Mutations in a nanobody against a Bacillota DUF551 domain-containing protein

The target is a DUF551 domain-containing protein from Bacillota: MARIKVFNKEYLTKELGLPYDCELIEDDIIDTTRWSIVHEIVFEDNGKFYMTTYSEGATEYQNERPWEYEDEVKCTEVELKEVKVKKWIPVED

The starting nanobody, numbered sequentially rather than by an antibody scheme: EVQLVESGGGLVKPGGSLRLSCAASGFTPSTYVMAWFRQAPGKEREFVSAIHIWGSARYARSVKGRFTISRDNAKNSLYLQMNSLRAEDTAVYYCAANSIQTISNGAGRWDYWGQGTLVTVSS

Structure prediction before any mutation:
Amino acid sequence: MARIKVFNKEYLTKELGLPYDCELIEDDIIDTTRWSIVHEIVFEDNGKFYMTTYSEGATEYQNERPWEYEDEVKCTEVELKEVKVKKWIPVED
Amino acid sequence: EVQLVESGGGLVKPGGSLRLSCAASGFTPSTYVMAWFRQAPGKEREFVSAIHIWGSARYARSVKGRFTISRDNAKNSLYLQMNSLRAEDTAVYYCAANSIQTISNGAGRWDYWGQGTLVTVSS
Repeated sequence: MARIKVFNKEYLTKELGLPYDCELIEDDIIDTTRWSIVHEIVFEDNGKFYMTTYSEGATEYQNERPWEYEDEVKCTEVELKEVKVKKWIPVED
Repeated sequence: EVQLVESGGGLVKPGGSLRLSCAASGFTPSTYVMAWFRQAPGKEREFVSAIHIWGSARYARSVKGRFTISRDNAKNSLYLQMNSLRAEDTAVYYCAANSIQTISNGAGRWDYWGQGTLVTVSS
């Protein structure tokens, strides 16, 4: 069961400086469309870590800004953990 | 074999400028994110700047406005233009690359590293 915290968009962008003007933790590109690039970002607030997504324009002609049309942003509380995954690995000599 | 070779370090006075270069080989530039890290004596390696494949950049707060990262995919090269240098910018600067689309301030999240180039800012 995920812990969700809802943040004011202005707090994220102005107080925390997300996504571009903040202390970087992690920023992953998880999707690319014709019009937008979707990022998954990890940030810290008051000793806890959160994950959310934002979109930006995919070209110089696309001016979408992070959370442009949102007043509030749902973020998932996260922690860094090691996990094991099973993968098929080529046999090597 | 992926190789990253930094150059352009040296001695410069406060307020001066230097341009660092990182020559990369052994991978297609358009498939890697790249970064600069630095390490001062007695300190941990710290994030300076990174650039996504399409050219979007991130900067540590301490260097934003003074440093500019860029890449030239035709030359398979990464650059860091450092202006308004300060004594606290003195460090060995490292080029890093990552084959996944992750930009992180954690040095351990980067797969490939150069050997470093020394920048000394001193009167």

All structures and effects on binding described here are computed predictions, not laboratory measurements.

Round 1 makes the mutation His52Phe in the binder's CDR2, where the histidine rests against target Ile29. Predicted affinity rises sharply, and the variant becomes the working design. Phe52 keeps the contact with Ile29 and also reaches target His39, so a larger, less polar ring probably covers this patch better. Elsewhere, binder Arg61 gains a hydrogen bond to the backbone of target Leu16 and a contact with target Cys22, while binder Gln101 settles against target Ile29.

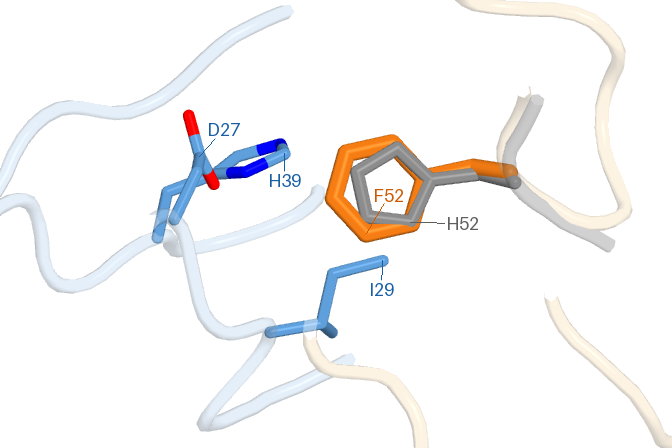
His52Phe beside target Asp27, Ile29 and His39, with the old side chain in gray, the new one in orange and target residues in blue. Dashes in these pictures mark polar contacts in a single prediction; only those that persist from model to model count as bonds in the text.

Round 2 tries Pro29Phe in CDR1, at a binder position with no steady contact with the target. The variant is predicted to bind better, and the mutation is carried forward. The phenylalanine makes no lasting contact either, so the contacts do not explain the gain.

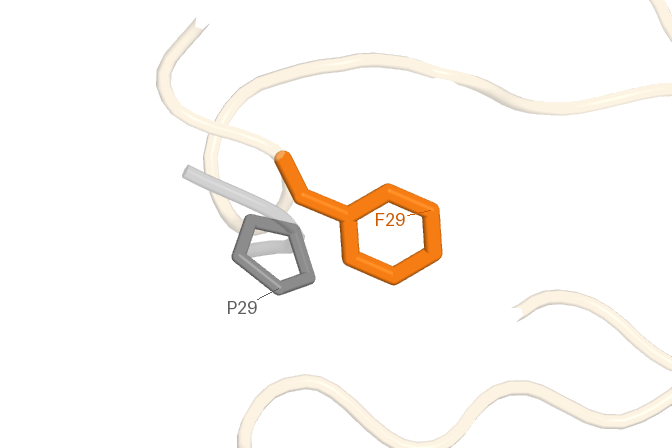
Pro29Phe in the binder, with no target residue near enough to be drawn.

Round 3 introduces Ser104Met in CDR3, where the serine lies against target Glu26. Predicted affinity falls, and the serine stays. Methionine touches the same glutamate and finds no new partner. A long, nonpolar side chain may suit this charged neighbor less well than a small hydroxyl group does.

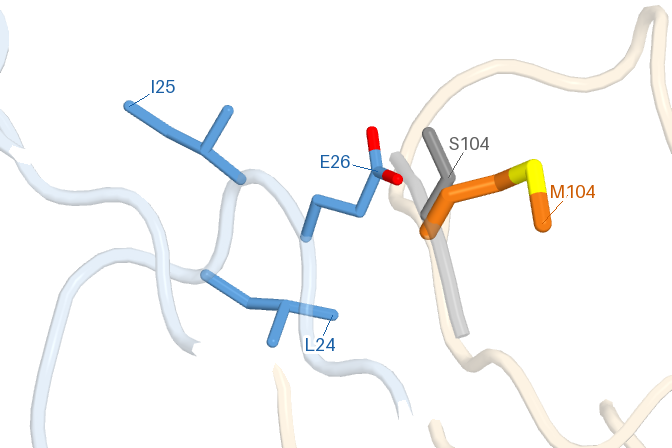
Ser104Met with target Leu24, Ile25 and Glu26.

Round 4 tests Arg109Ile, replacing a CDR3 arginine that forms a salt bridge with target Glu26. The mutation is disfavored by the calculation and is set aside. Ile109 has no stable partner on the target, and binder Ser104 loses its contact with Glu26, although a backbone hydrogen bond appears between binder Tyr59 and target Tyr20. The loss of the charge pair is the likely cost.

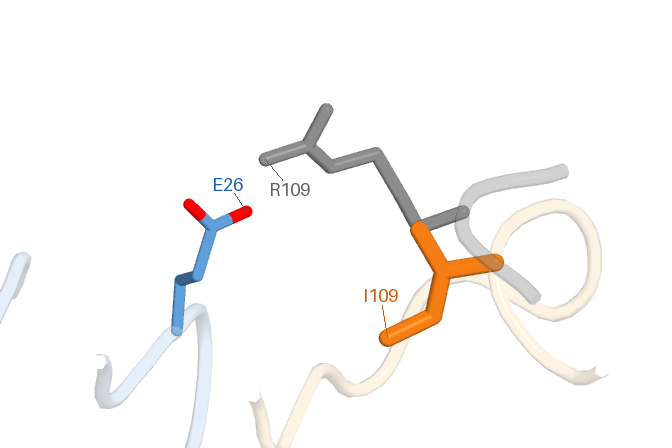
Arg109Ile with target Glu26.

Round 5 combines Thr102Tyr and Arg109Asn in CDR3. Thr102 touches target Glu26 and Asp28 and hydrogen bonds to the latter, while Arg109 pairs with Glu26. Predicted affinity is much lower, and neither mutation is kept. The tyrosine still touches both acids but hydrogen bonds to Glu26 instead, and Asn109 makes no steady contact. Binder Arg58 also loses a salt bridge to target Glu56, and binder Ser104 no longer rests on Glu26. The missing charge at position 109 probably contributes, but the two mutations' effects cannot be separated.

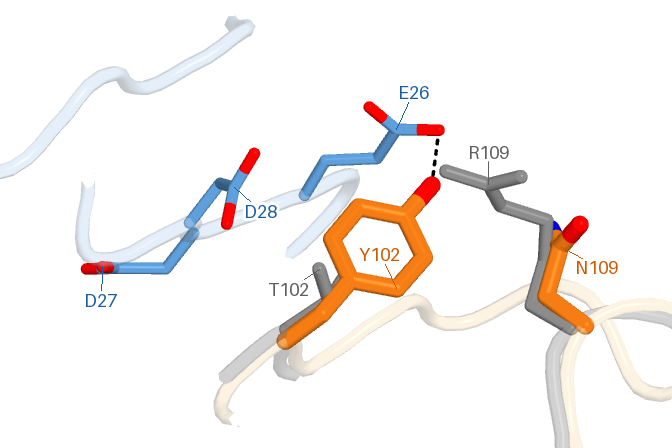
Thr102Tyr and Arg109Asn with target Glu26, Asp27 and Asp28.

Round 6 lengthens a CDR3 side chain by one methylene group with Asn105Gln. The asparagine lies against target Leu24 and Ile25, hydrogen bonds to the backbone of Leu24, and pairs its own backbone with that of Ile25. The variant is predicted to bind worse, so the working design is unchanged. Glutamine preserves the packing and backbone pairing but loses the bond to Leu24, presumably because its amide sits too far out. A new hydrogen bond from binder Ser104 to target Glu26 does not appear to compensate.

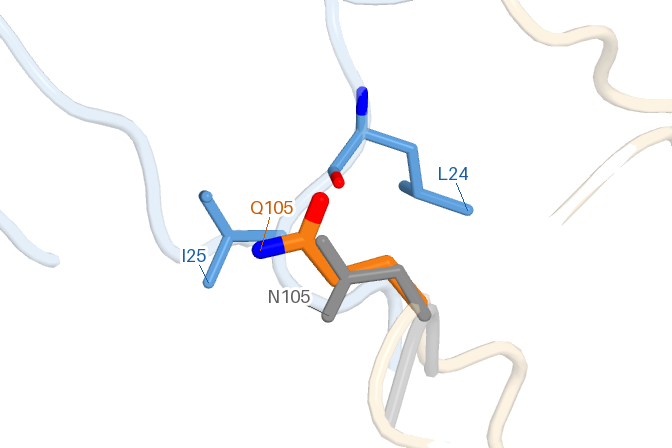
Asn105Gln with target Leu24 and Ile25.

Round 7 makes Arg58Val in CDR2. The arginine lies against target Tyr20, hydrogen bonds to target Tyr54, and forms salt bridges with target Asp27 and Glu56. Predicted affinity falls steeply, and Arg58 is retained. The variant cannot be placed on the target with confidence, so its contacts are unknown. A short, uncharged valine probably cannot replace a side chain that spans both tyrosines and acidic groups.

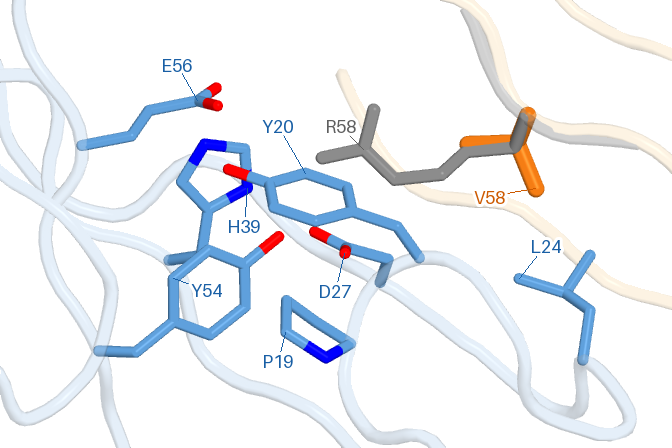
Arg58Val laid onto the earlier design's pose, with target residues including Tyr20, Asp27, Tyr54 and Glu56.

Round 8 pairs Ser104Gln with Arg109His. Both original binder residues meet target Glu26, the serine by packing and the arginine through its salt bridge. The pair is predicted to be strongly deleterious and is dropped. Gln104 touches Glu26 and hydrogen bonds to it, whereas His109 has no lasting contact. A neutral hydrogen bond may be a poor substitute for the charge pair, and extra length at position 104 may carry its own cost.

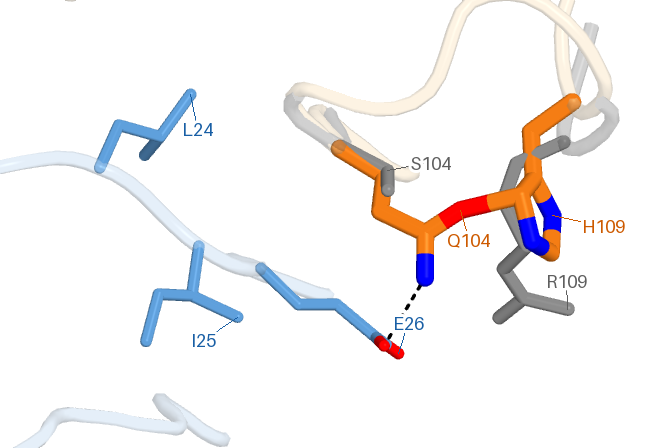
Ser104Gln and Arg109His with target Leu24, Ile25 and Glu26.

Round 9 tries Trp54Asn in CDR2, where the tryptophan rests on target Ile29 and Ile37. Predicted affinity is higher, and this variant becomes the working design. Asn54 only grazes the two isoleucines, and binder Gln101 stops packing against Ile29. The contacts therefore do not account for the gain, though the result suggests that a bulky ring is unnecessary here.

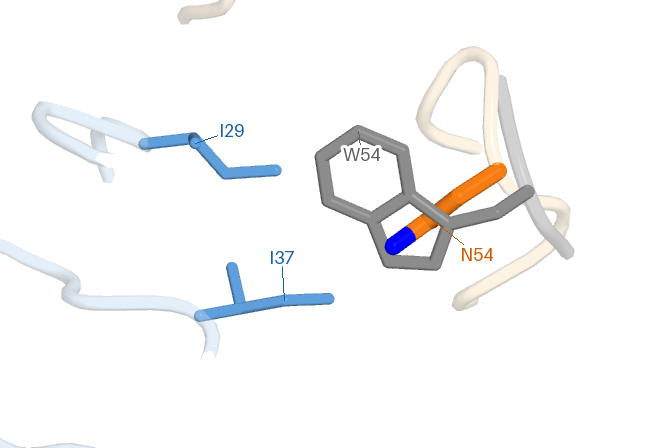
Trp54Asn with target Ile29 and Ile37.

Round 10 combines Arg58His and Ser104Val. In the working design, Arg58 engages target Tyr20, Asp27 and Tyr54, while Ser104 touches target Glu26 and hydrogen bonds to the backbone of target Ile25. The variant is predicted to bind far worse and is discarded. No reliable pose emerges for it. Histidine lacks arginine's reach and is mostly uncharged, and valine has no hydroxyl, so either mutation could contribute. Round 7 makes the loss of the arginine a plausible cause.

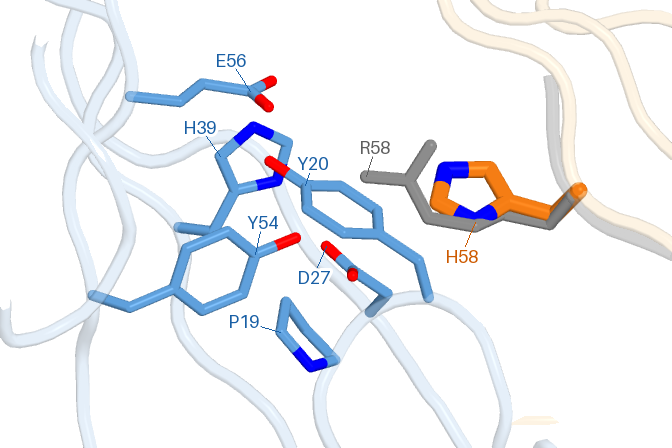
Arg58His laid onto the earlier design's pose, with target residues including Tyr20, Asp27, Tyr54 and Glu56.

Round 11 introduces Ile100Arg and Gly108Glu at two CDR3 positions that have no steady contact with the target. The pair is favored by the calculation, and both mutations join the working design. Neither new side chain takes hold of the target, although binder Gln101 again packs against target Ile29. The opposite charges might help shape the loop, but this is conjecture, and neither mutation can be credited alone.

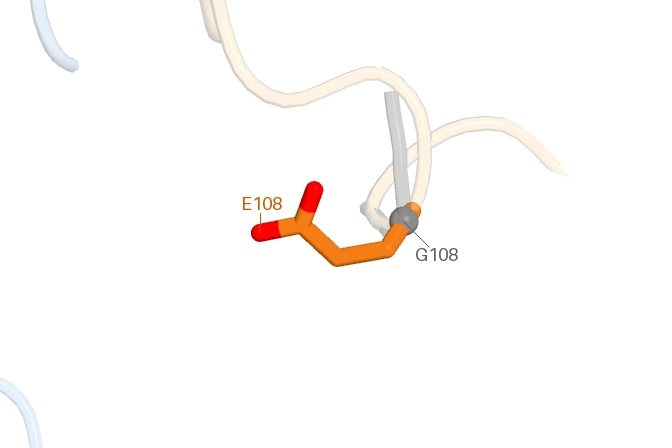
Gly108Glu in the binder, with no target residue near enough to be drawn.

Round 12 tests Ile103Glu in CDR3. The isoleucine packs against target Leu24, and its backbone hydrogen bonds to that of target Asp27. Predicted affinity falls by a wide margin, and Ile103 stays. The calculation yields no dependable arrangement of the complex. Glutamate probably both spoils a hydrophobic contact and brings a negative charge to an already acidic strand of the target.

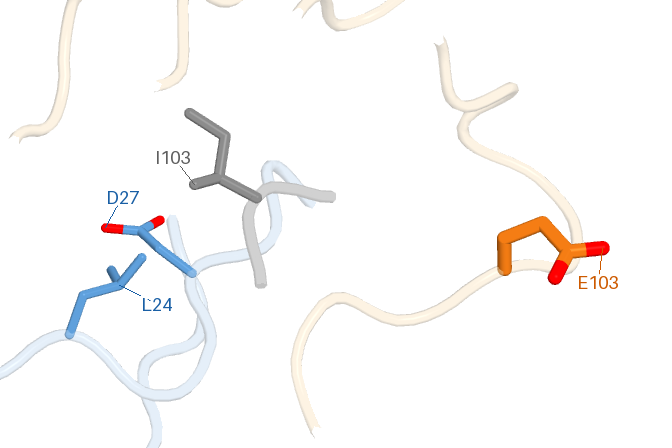
Ile103Glu laid onto the earlier design's pose, with target Leu24 and Asp27.

Round 13 makes Arg58His together with Gln101Asn. Binder Arg58 contacts target Tyr20, Asp27 and Tyr54, and binder Gln101 both packs against target Ile29 and shares a backbone hydrogen bond with it. The combination is strongly disfavored by the calculation and is not kept. His58 now touches Ile29 in place of the arginine's partners, and Asn101 has no steady contact. Binder Thr102 and Ile103 also lose their packing against target Asp28 and Leu24, respectively. These changes suggest that the binder has shifted on the target, though the share of each mutation is unknown.

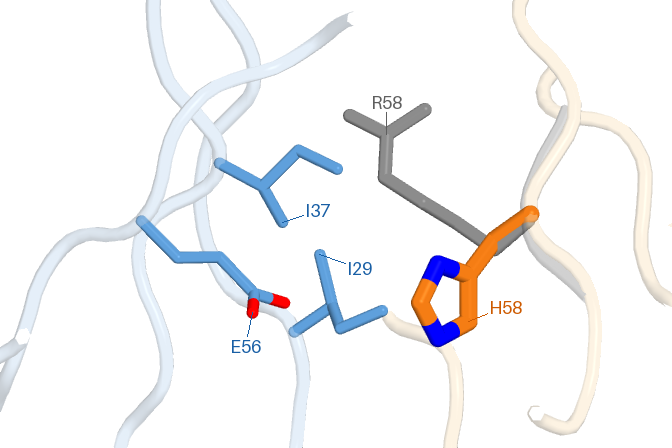
Arg58His with the old binder laid onto the new pose, beside target Ile29, Ile37 and Glu56.

Round 14 tries Ser104Thr. The binder's serine now hydrogen bonds to the backbone of target Ile25 and to target Glu26, against which it also rests. The mutation is predicted to be about neutral, and the working design keeps serine. Threonine retains the bond to Ile25 and the packing, but not the bond to Glu26. Set beside the methionine of round 3, this suggests that a small side chain with a hydroxyl suits the position.

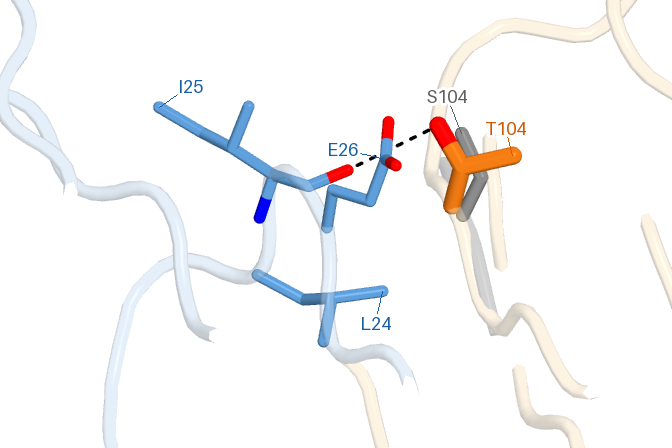
Ser104Thr with target Leu24, Ile25 and Glu26.

Round 15 introduces Phe52Arg, where the binder's ring lies against target Asp27, Ile29 and His39. Predicted affinity is lower, and Phe52 remains. The arginine touches Ile29 and forms both a salt bridge with Asp27 and a hydrogen bond to its backbone, but leaves His39. Binder Arg58 loses its contacts with target Tyr20 and Tyr54, and binder Lys64 loses a hydrogen bond to the Tyr20 backbone. A second arginine near Asp27 may disturb Arg58, costing more than the new salt bridge supplies.

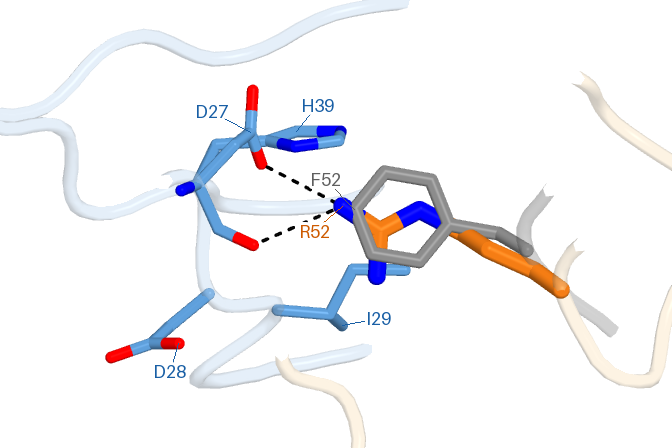
Phe52Arg with target Asp27, Asp28, Ile29 and His39.

Round 16 tests Phe52Trp, replacing the same ring over target Asp27, Ile29 and His39. Predicted affinity is essentially unchanged, and the working design keeps phenylalanine. Tryptophan touches the same residues, which suggests that either large aromatic group covers the patch and that further bulk adds little.

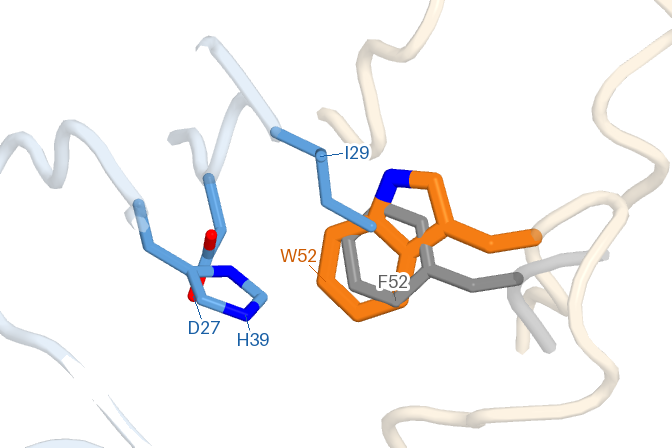
Phe52Trp with target Asp27, Ile29 and His39.

The best design of the series carries Pro29Phe, His52Phe, Trp54Asn, Ile100Arg and Gly108Glu. Its predicted affinity is much higher than that of the starting nanobody, and its interface is modelled with confidence.

Its sequence is: EVQLVESGGGLVKPGGSLRLSCAASGFTFSTYVMAWFRQAPGKEREFVSAIFINGSARYARSVKGRFTISRDNAKNSLYLQMNSLRAEDTAVYYCAANSRQTISNGAERWDYWGQGTLVTVSS

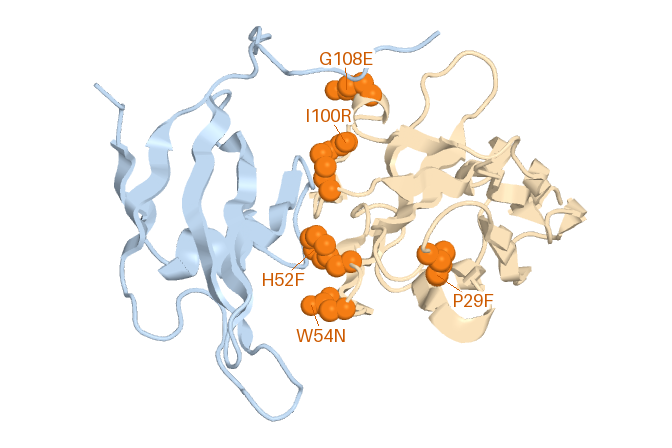
The whole final complex, with the target in pale blue, the binder in pale orange and the side chains that differ from the start as orange spheres.

Against this target, the predictions favor a CDR3 that runs alongside the target segment from Leu24 to Ile29. Binder Gln101, Ile103 and Asn105 pair their backbones with target Ile29, Asp27 and Ile25, respectively. Along this stretch, the preferred side chains are a hydrophobic one at 103 against target Leu24, a small hydroxyl-bearing one at 104, and asparagine rather than glutamine at 105. Binder Thr102 hydrogen bonds to target Asp28, although neither it nor Gln101 is tested alone.

The predictions also favor arginines that meet the target's acids: binder Arg109 at target Glu26, and especially binder Arg58 at target Asp27, Tyr20 and Tyr54. Binder position 52 is best served by phenylalanine or tryptophan over target Ile29 and His39, whereas binder position 54 needs no large ring. Framework residues Phe47, Arg61 and Lys64 add further contacts, and binder Phe29 and the Arg100 and Glu108 pair are favored without any steady contact. The changes to avoid, on these predictions, are removing the arginine at 58 or 109, placing an acid at 103, lengthening the side chain at 104 or 105, and trading the aromatic ring at 52 for arginine.